The target is a phage gp6-like head-tail connector protein from Marinitoga, or possibly one domain of it.

Target sequence: MVTIDNIKKIMPDEILDQLASDDVNTTDEVLQELIDNATNFINAIFLDFDENFKDEMIRNYVKKELYLNAGKIEEAQMIQESFNVAISQREKQKTSSAGKISYSSASQVFTNDELEKW

The site spans helical surfaces and an adjoining loop, mixing hydrophobic and polar side chains. The binder is a nanobody, numbered sequentially along its chain.

Starting sequence: QVKLEESGGGLVQAGGSLRLSCAASGRTFSNFHRGWFRQTPGKERELVAAINSRGDKTHYADSVKGRFTISRDNAKSTVYLQMNSLKPEDTAVYYCAAIDLTPFEMYWGPGTQVTVSS

Modelled complex:
Amino acid sequence: MVTIDNIKKIMPDEILDQLASDDVNTTDEVLQELIDNATNFINAIFLDFDENFKDEMIRNYVKKELYLNAGKIEEAQMIQESFNVAISQREKQKTSSAGKISYSSASQVFTNDELEKW
Amino acid sequence: QVKLEESGGGLVQAGGSLRLSCAASGRTFSNFHRGWFRQTPGKERELVAAINSRGDKTHYADSVKGRFTISRDNAKSTVYLQMNSLKPEDTAVYYCAAIDLTPFEMYWGPGTQVTVSS
């Protein structure tokens, strides 16, 4: 399970305050909403995956959304690319057992529209 | 390509029930995870429910647990959302999704309106 404290362990408070800036909500309120949304989304997408993988993906999704919230598109794109590589590597591990060779074209560049659609 | 078509939306009184259907055509339905998402104006799409390709694992948003049930019929390439004990806050456009993990892609239907009157 991913918590606000888990995010604060990997990102300094000064950075979180900057990225989660909102006229109405506190940093913790923004983080909690992003964590809740990410948790539901990642659990749906990766139903067949272990909890450790899902927790890693939730943390990465929250980081990406924080950068998007602050208008830092390039940083968000880097995190999205990492996310896509992690999915592809896990799928290759599932399909390469028993001597099968899988061909994967998992390298994709996402546009801002595709990032927002996530 | 995968084409998704939702049906079963409409107007219902609070406490009522609706059953949404989403038929898929194109690729084999049995190799996709399926899900239902919903969106209200001014907000991002949120997960409602998801089901894996075999149909033996499900995930629900906390707000719908115990009231909504996702199921699938692979012979008909269709996913269902049974919505019971509907509340006005369930009012949204409901989108079905098909999720391919090899390679990672998401496919969306055009959406169906669900309106719950008090």

Initially, the binder's framework and CDR2 cover target residues from Asn40 to Asp48, while CDR3 reaches target Phe41, Ile45, Ile87, Glu91 and Trp118. All structures and binding effects here are computational predictions, with no experimental measurements behind them. Each variant is compared with the parent sequence, the best design so far.

## Variant 1

T102Y/P103E/M106F is computed to be unfavorable. In the parent, binder Thr102 meets target Glu91, Met106 rests on target Phe41 and Ile45, and Pro103 has no steady partner. The variant cannot be placed reliably, leaving the cause unclear.

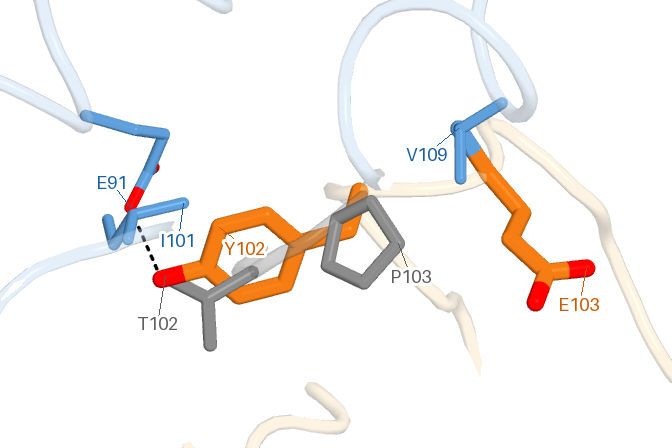
T102Y and P103E near target Glu91, Ile101 and Val109, with old side chains gray, new ones orange and target residues blue. Each close-up shows one of several predicted models, with close polar atoms joined by dashes; a bond that most other predictions lack is treated as absent in the text.

## Variant 2

H33R/L101R/F104I is also computed to be unfavorable. It adds positive charge and shrinks binder Phe104, which lay against target Ile45, Ile87 and Trp118. Losing that ring may cost hydrophobic contact, but the new pose is uncertain.

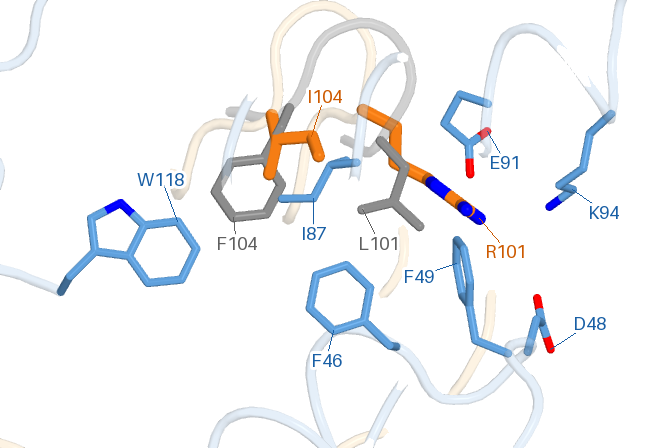
L101R and F104I overlaid on the parent pose, near target Phe46, Ile87, Glu91 and Trp118.

## Variant 3

For N52R/K57R/L101D, the computed effect is unfavorable. Binder Asn52 had hydrogen-bonded to target Asp48, and Leu101 touched target Glu91, which could repel an aspartate. Without a dependable pose, neither explanation can be checked.

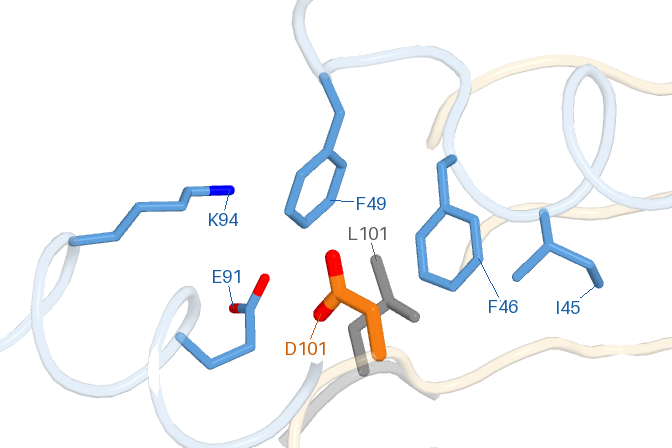
L101D overlaid on the parent pose, near target Phe46, Phe49 and Glu91.

## Variant 4

H59S/L101Y/F104I is computed to be unfavorable. Serine has less reach than binder His59, which lay against target Asn43 and Ala44, and the ring at binder 104 goes again. The resulting contacts are unresolved.

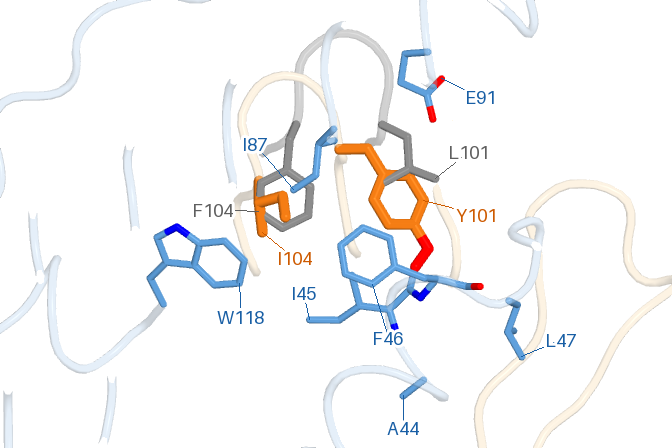
L101Y and F104I near target Ile45, Phe46, Ile87 and Trp118.

## Variant 5

A50I/I99L/T102Y comes out as unfavorable in the computation. Binder Ala50 and Ile99 sat against target Ala44 and Ile45, respectively. Reshaping these side chains might disturb a close fit, though no trustworthy pose shows this.

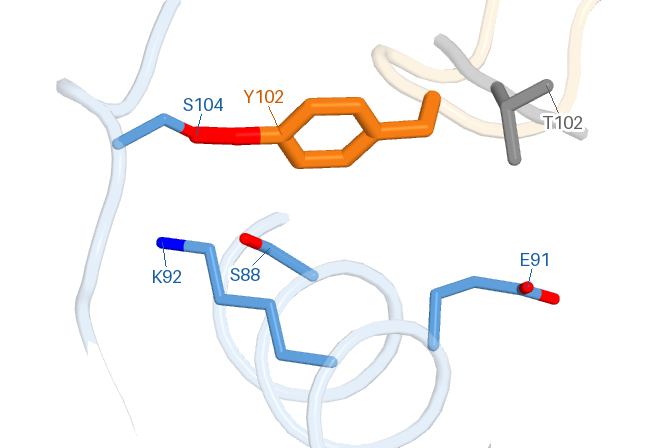
T102Y near target Ser88, Glu91 and Lys92.

## Variant 6

K57T/T58R/F104T is computed to be unfavorable, so the starting sequence remains the parent. Binder Lys57 and Thr58 only grazed the target loop, whereas Phe104 covered hydrophobic residues that a small, polar threonine may suit poorly. The variant's placement is uncertain.

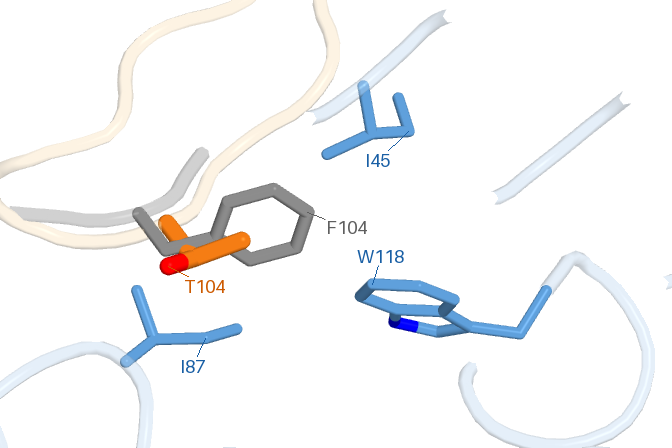
F104T overlaid on the parent pose, near target Ile45, Ile87 and Trp118.

## Variant 7

N31D/H33Q/M106F is computed to be favorable and becomes the parent sequence. Binder His33 only brushed the target, but Gln33 hydrogen-bonds to the backbone of target Ala44 and Ile45 and touches target Leu47. Its flexible amide plausibly reaches backbone groups that the histidine ring could not.

Binder Phe106 keeps methionine's partners, target Phe41 and Ile45, while Asp31 has no steady contact. Binder Lys57 gains a salt bridge to target Asp48, although binder Asp56 also approaches that like charge. The credit belongs to the swaps as a set.

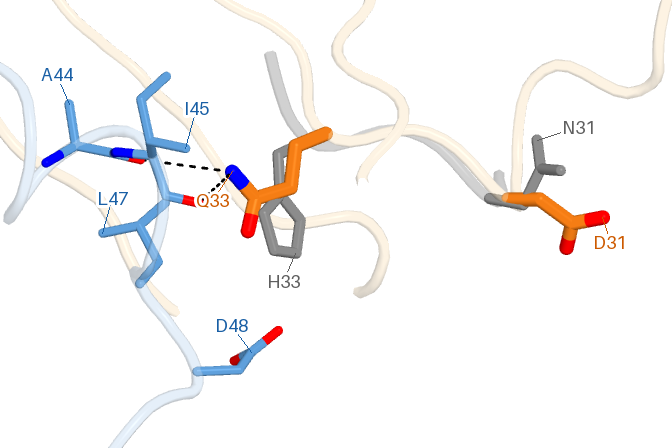
H33Q and N31D with target Ala44, Ile45, Leu47 and Asp48.

## Variant 8

N52Y/K57R/F104L is computed to be strongly unfavorable. It replaces binder Asn52 and Lys57, which gave target Asp48 a hydrogen bond and a salt bridge, along with the ring against target Ile45, Phe83 and Ile87. No reliable pose emerges to separate these effects.

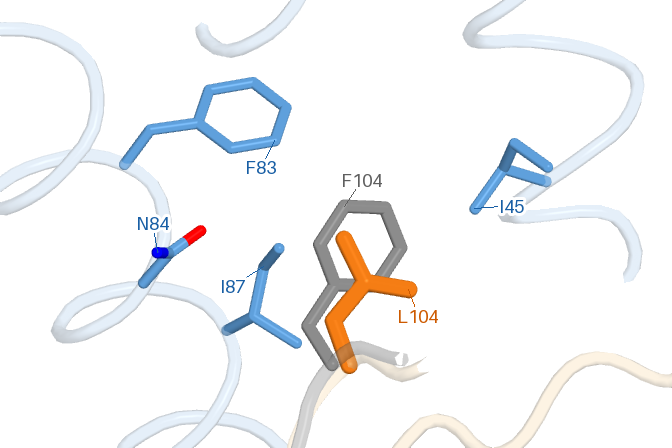
F104L overlaid on the parent pose, near target Ile45, Phe83 and Ile87.

## Variant 9

The computed result of A50Y/L101Y/T102V is unfavorable. Binder Tyr50 extends from target Ala44 to Ile45 and Leu47. Binder Tyr101 keeps leucine's current partners, target Phe46 and Phe49, and adds Ile87 and Glu91, while Val102 stays on target Glu91. Both tyrosines hydrogen-bond to the target's Ile45 backbone. These gains do not explain the result, but the pose shifts, perhaps to accommodate the larger rings.

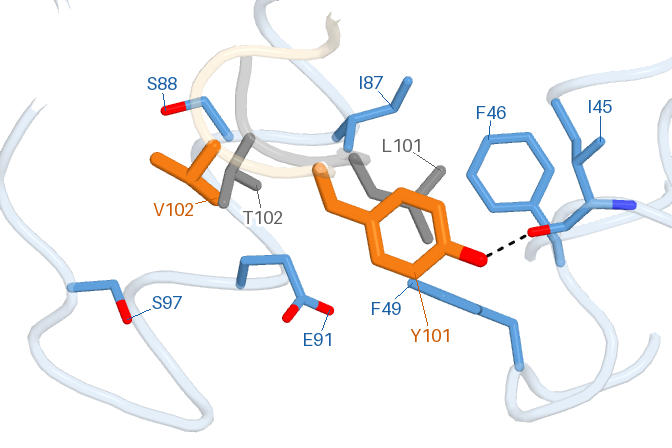
L101Y and T102V near target Ile45, Phe46, Phe49 and Glu91, with the old binder overlaid on the new pose.

## Variant 10

T102Y/F104Y/E105K is computed to be favorable and is carried forward. Binder Tyr102 reaches target Ile87 as well as Glu91, plausibly because its ring covers more helix than threonine does. Binder Tyr104 retains target Phe83 and Ile87, trading Ile45 for Trp118, and Lys105 has no steady partner. T102Y also appeared in variants 1 and 5, so its company seems to matter.

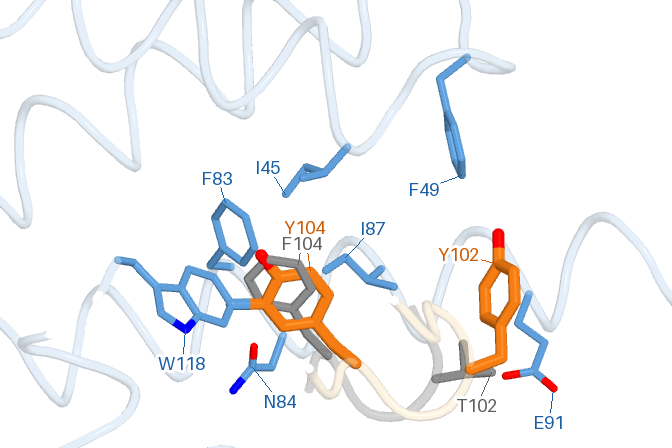
F104Y and T102Y near target Phe83, Ile87, Glu91 and Trp118, with the old binder overlaid on the new pose.

## Variant 11

Q33V/H59R/Y102R is computed to be markedly unfavorable. Valine cannot make binder Gln33's side-chain hydrogen bonds. The swaps also remove binder His59, now hydrogen-bonded to the side chain and backbone of target Asn40, and the Tyr102 ring. Any of these losses could contribute, as the new pose is unresolved.

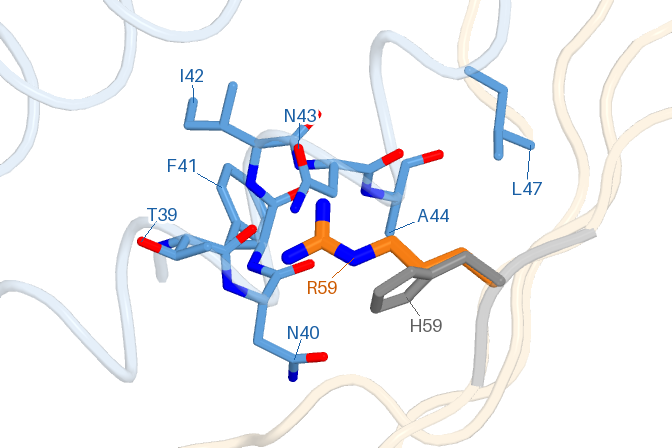
H59R overlaid on the parent pose, near target Asn40, Asn43 and Ala44.

## Variant 12

With N52S/Y102Q/F106H, the computed effect is strongly unfavorable. Serine shortens the binder side chain serving target Asp48, and more polar residues replace the rings facing target Ile87, Phe41 and Ile45. Poorer hydrophobic burial is plausible, but there is no dependable placement to confirm it.

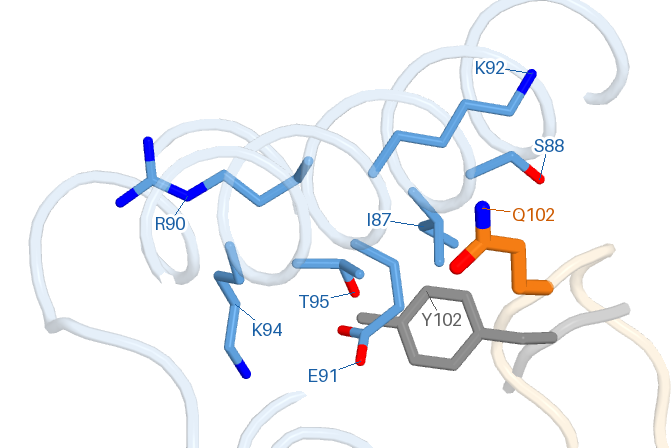
Y102Q near target Ile87, Arg90, Glu91 and Lys94.

## Variant 13

L101K/P103Y/Y104Q is likewise computed to be strongly unfavorable. Binder Leu101 faced target Phe46 and Phe49, and Tyr104 faced target Phe83, Ile87 and Trp118. Lysine and glutamine probably suit these oily surfaces poorly, although their positions cannot be predicted with confidence.

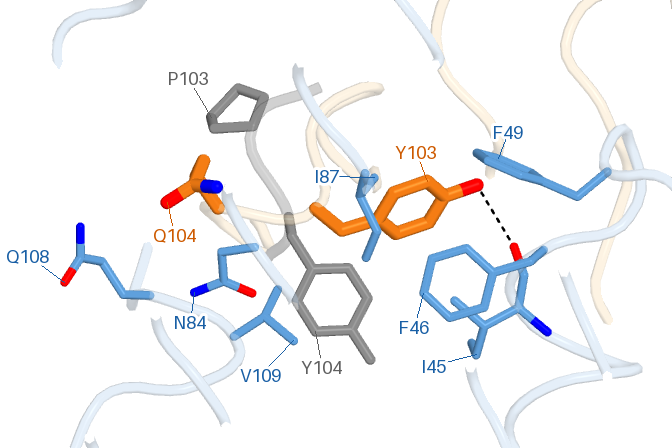
Y104Q and P103Y near target Ile45, Phe46, Phe49 and Ile87.

## Variant 14

Q33M/I51L/Y104V is computed to be about neutral, and the parent sequence stays. Binder Met33 touches target Ile45 without glutamine's hydrogen bonds, and Val104 keeps only target Trp118. Binder Leu51 grazes target Leu47 as isoleucine did, while Asn52 loses that contact. The contacts do not explain why these losses cost so little, but neither Gln33 nor a ring at 104 appears indispensable.

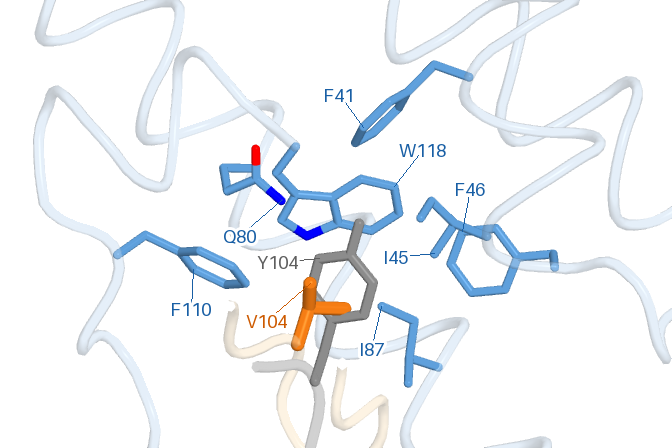
Y104V near target Ile45, Ile87 and Trp118.

## Variant 15

Q33D/Y102P/Y104F is computed to be unfavorable. Binder Asp33 gives up the backbone hydrogen bonds and brings negative charge near target Asp48, while Pro102 loses hold of target Ile87 and Glu91. Binder Phe104 still finds hydrophobic partners in target Ile45, Ile87, Phe110 and Trp118, so repulsion and the lost contact at 102 are likelier causes.

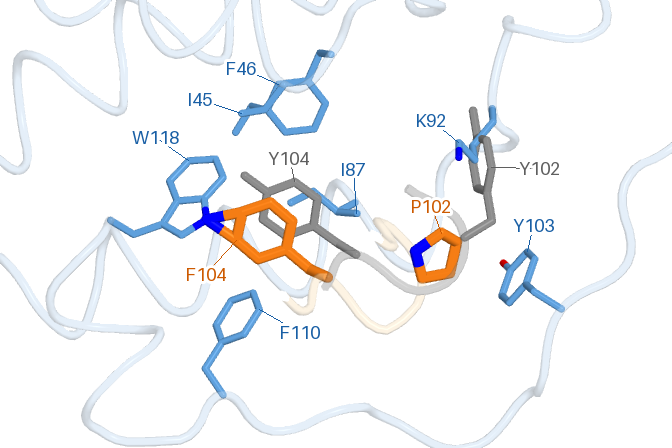
Y104F and Y102P near target Ile45, Ile87, Phe110 and Trp118.

## Variant 16

A50R/T58R/Y102W has a strongly unfavorable computed effect. A long, charged arginine replaces binder Ala50 against target Ala44, and a bulkier ring replaces Tyr102. Crowding is possible, but the pose is too uncertain to tell.

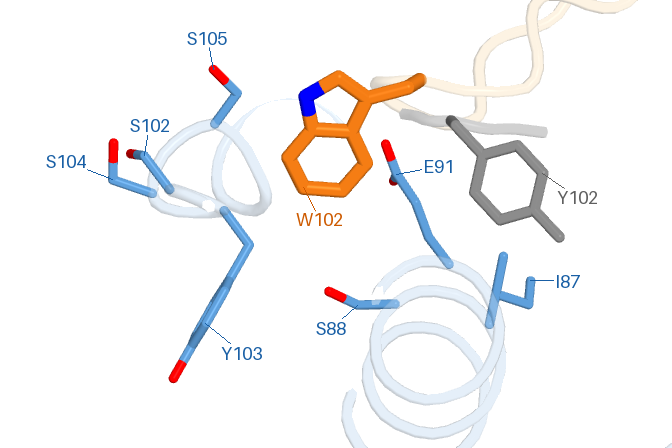
Y102W overlaid on the parent pose, near target Ile87, Ser88 and Glu91.

## Variant 17

D100L/L101V/P103E is computed to be favorable and becomes the parent sequence. Binder Val101 keeps target Phe46 and Phe49, and positions 100 and 103 still lack steady contacts. The gains lie nearby: binder Tyr102 now touches target Phe49, and Tyr104 reaches target Phe41 and Phe46. The swaps may together reshape CDR3 so that its tyrosines settle against these aromatic residues.

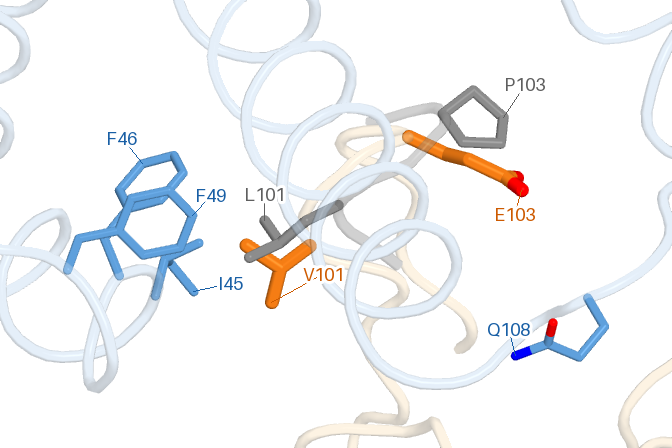
L101V and P103E near target Ile45, Phe46 and Phe49.

## Variant 18

N52D/R54D/Y102F is computed to be strongly unfavorable. Binder Asp52 replaces a hydrogen bond to target Asp48 with a like-charge encounter, and Asp54 loses arginine's faint contact there. Binder Phe102 keeps target Phe49 and Glu91 and touches Ile87, but loses Arg90 and Lys94. Binder Asp56 moves away from target Asp48 and Lys57 lies against it, yet repulsion at 52 remains a plausible cause.

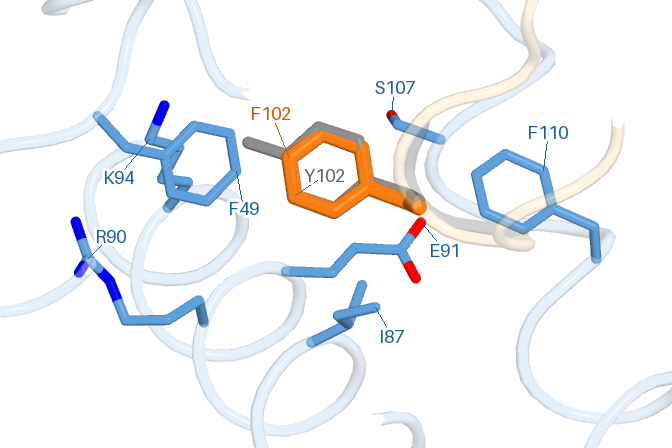
Y102F near target Phe49, Arg90, Glu91 and Lys94, with the old binder overlaid on the new pose.

## What this target wants

The best design is variant 17, which includes the swaps from variants 7 and 10. It is computed to be far more favorable than the start, with moderate confidence in its interface.

Final sequence: QVKLEESGGGLVQAGGSLRLSCAASGRTFSDFQRGWFRQTPGKERELVAAINSRGDKTHYADSVKGRFTISRDNAKSTVYLQMNSLKPEDTAVYYCAAILVYEYKFYWGPGTQVTVSS

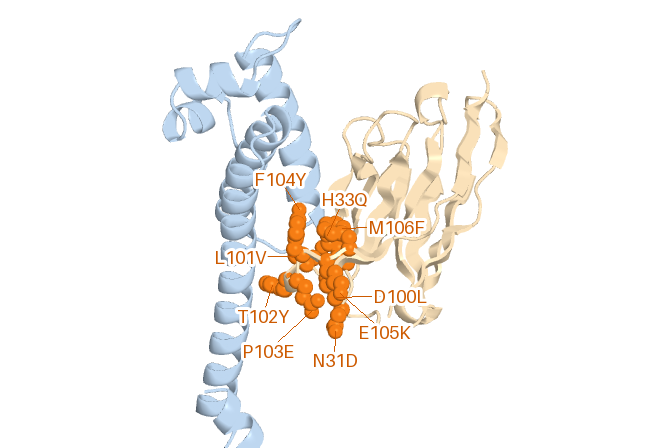
The final complex, with the target pale blue, the binder pale orange and side chains that differ from the start as orange spheres.

The predictions favor hydrophobic and aromatic coverage from CDR3. Binder Val101 meets target Phe46 and Phe49, and Tyr102 spans target Phe49, Arg90, Glu91 and Lys94. Binder Tyr104 covers target Phe41, Phe46, Phe83 and Ile87, and Phe106 rests on target Phe41 and Ile45. In the binder framework, Phe37 adds contact with target Phe41, and Leu47 with target Asn40 and Ala44.

Beside this patch, they favor a small binder Ala50 against target Ala44 and well-placed polar partners: Gln33 for the target backbone at Ala44 and Ile45, His59 for target Asn40, and Asn52 and Lys57 for target Asp48.

They disfavor acids at binder 33 or 52, bulk at 50, charge at 101, and threonine or glutamine at 104. Because every variant combines swaps, these preferences remain inferences, and extra contacts alone do not guarantee better predicted binding.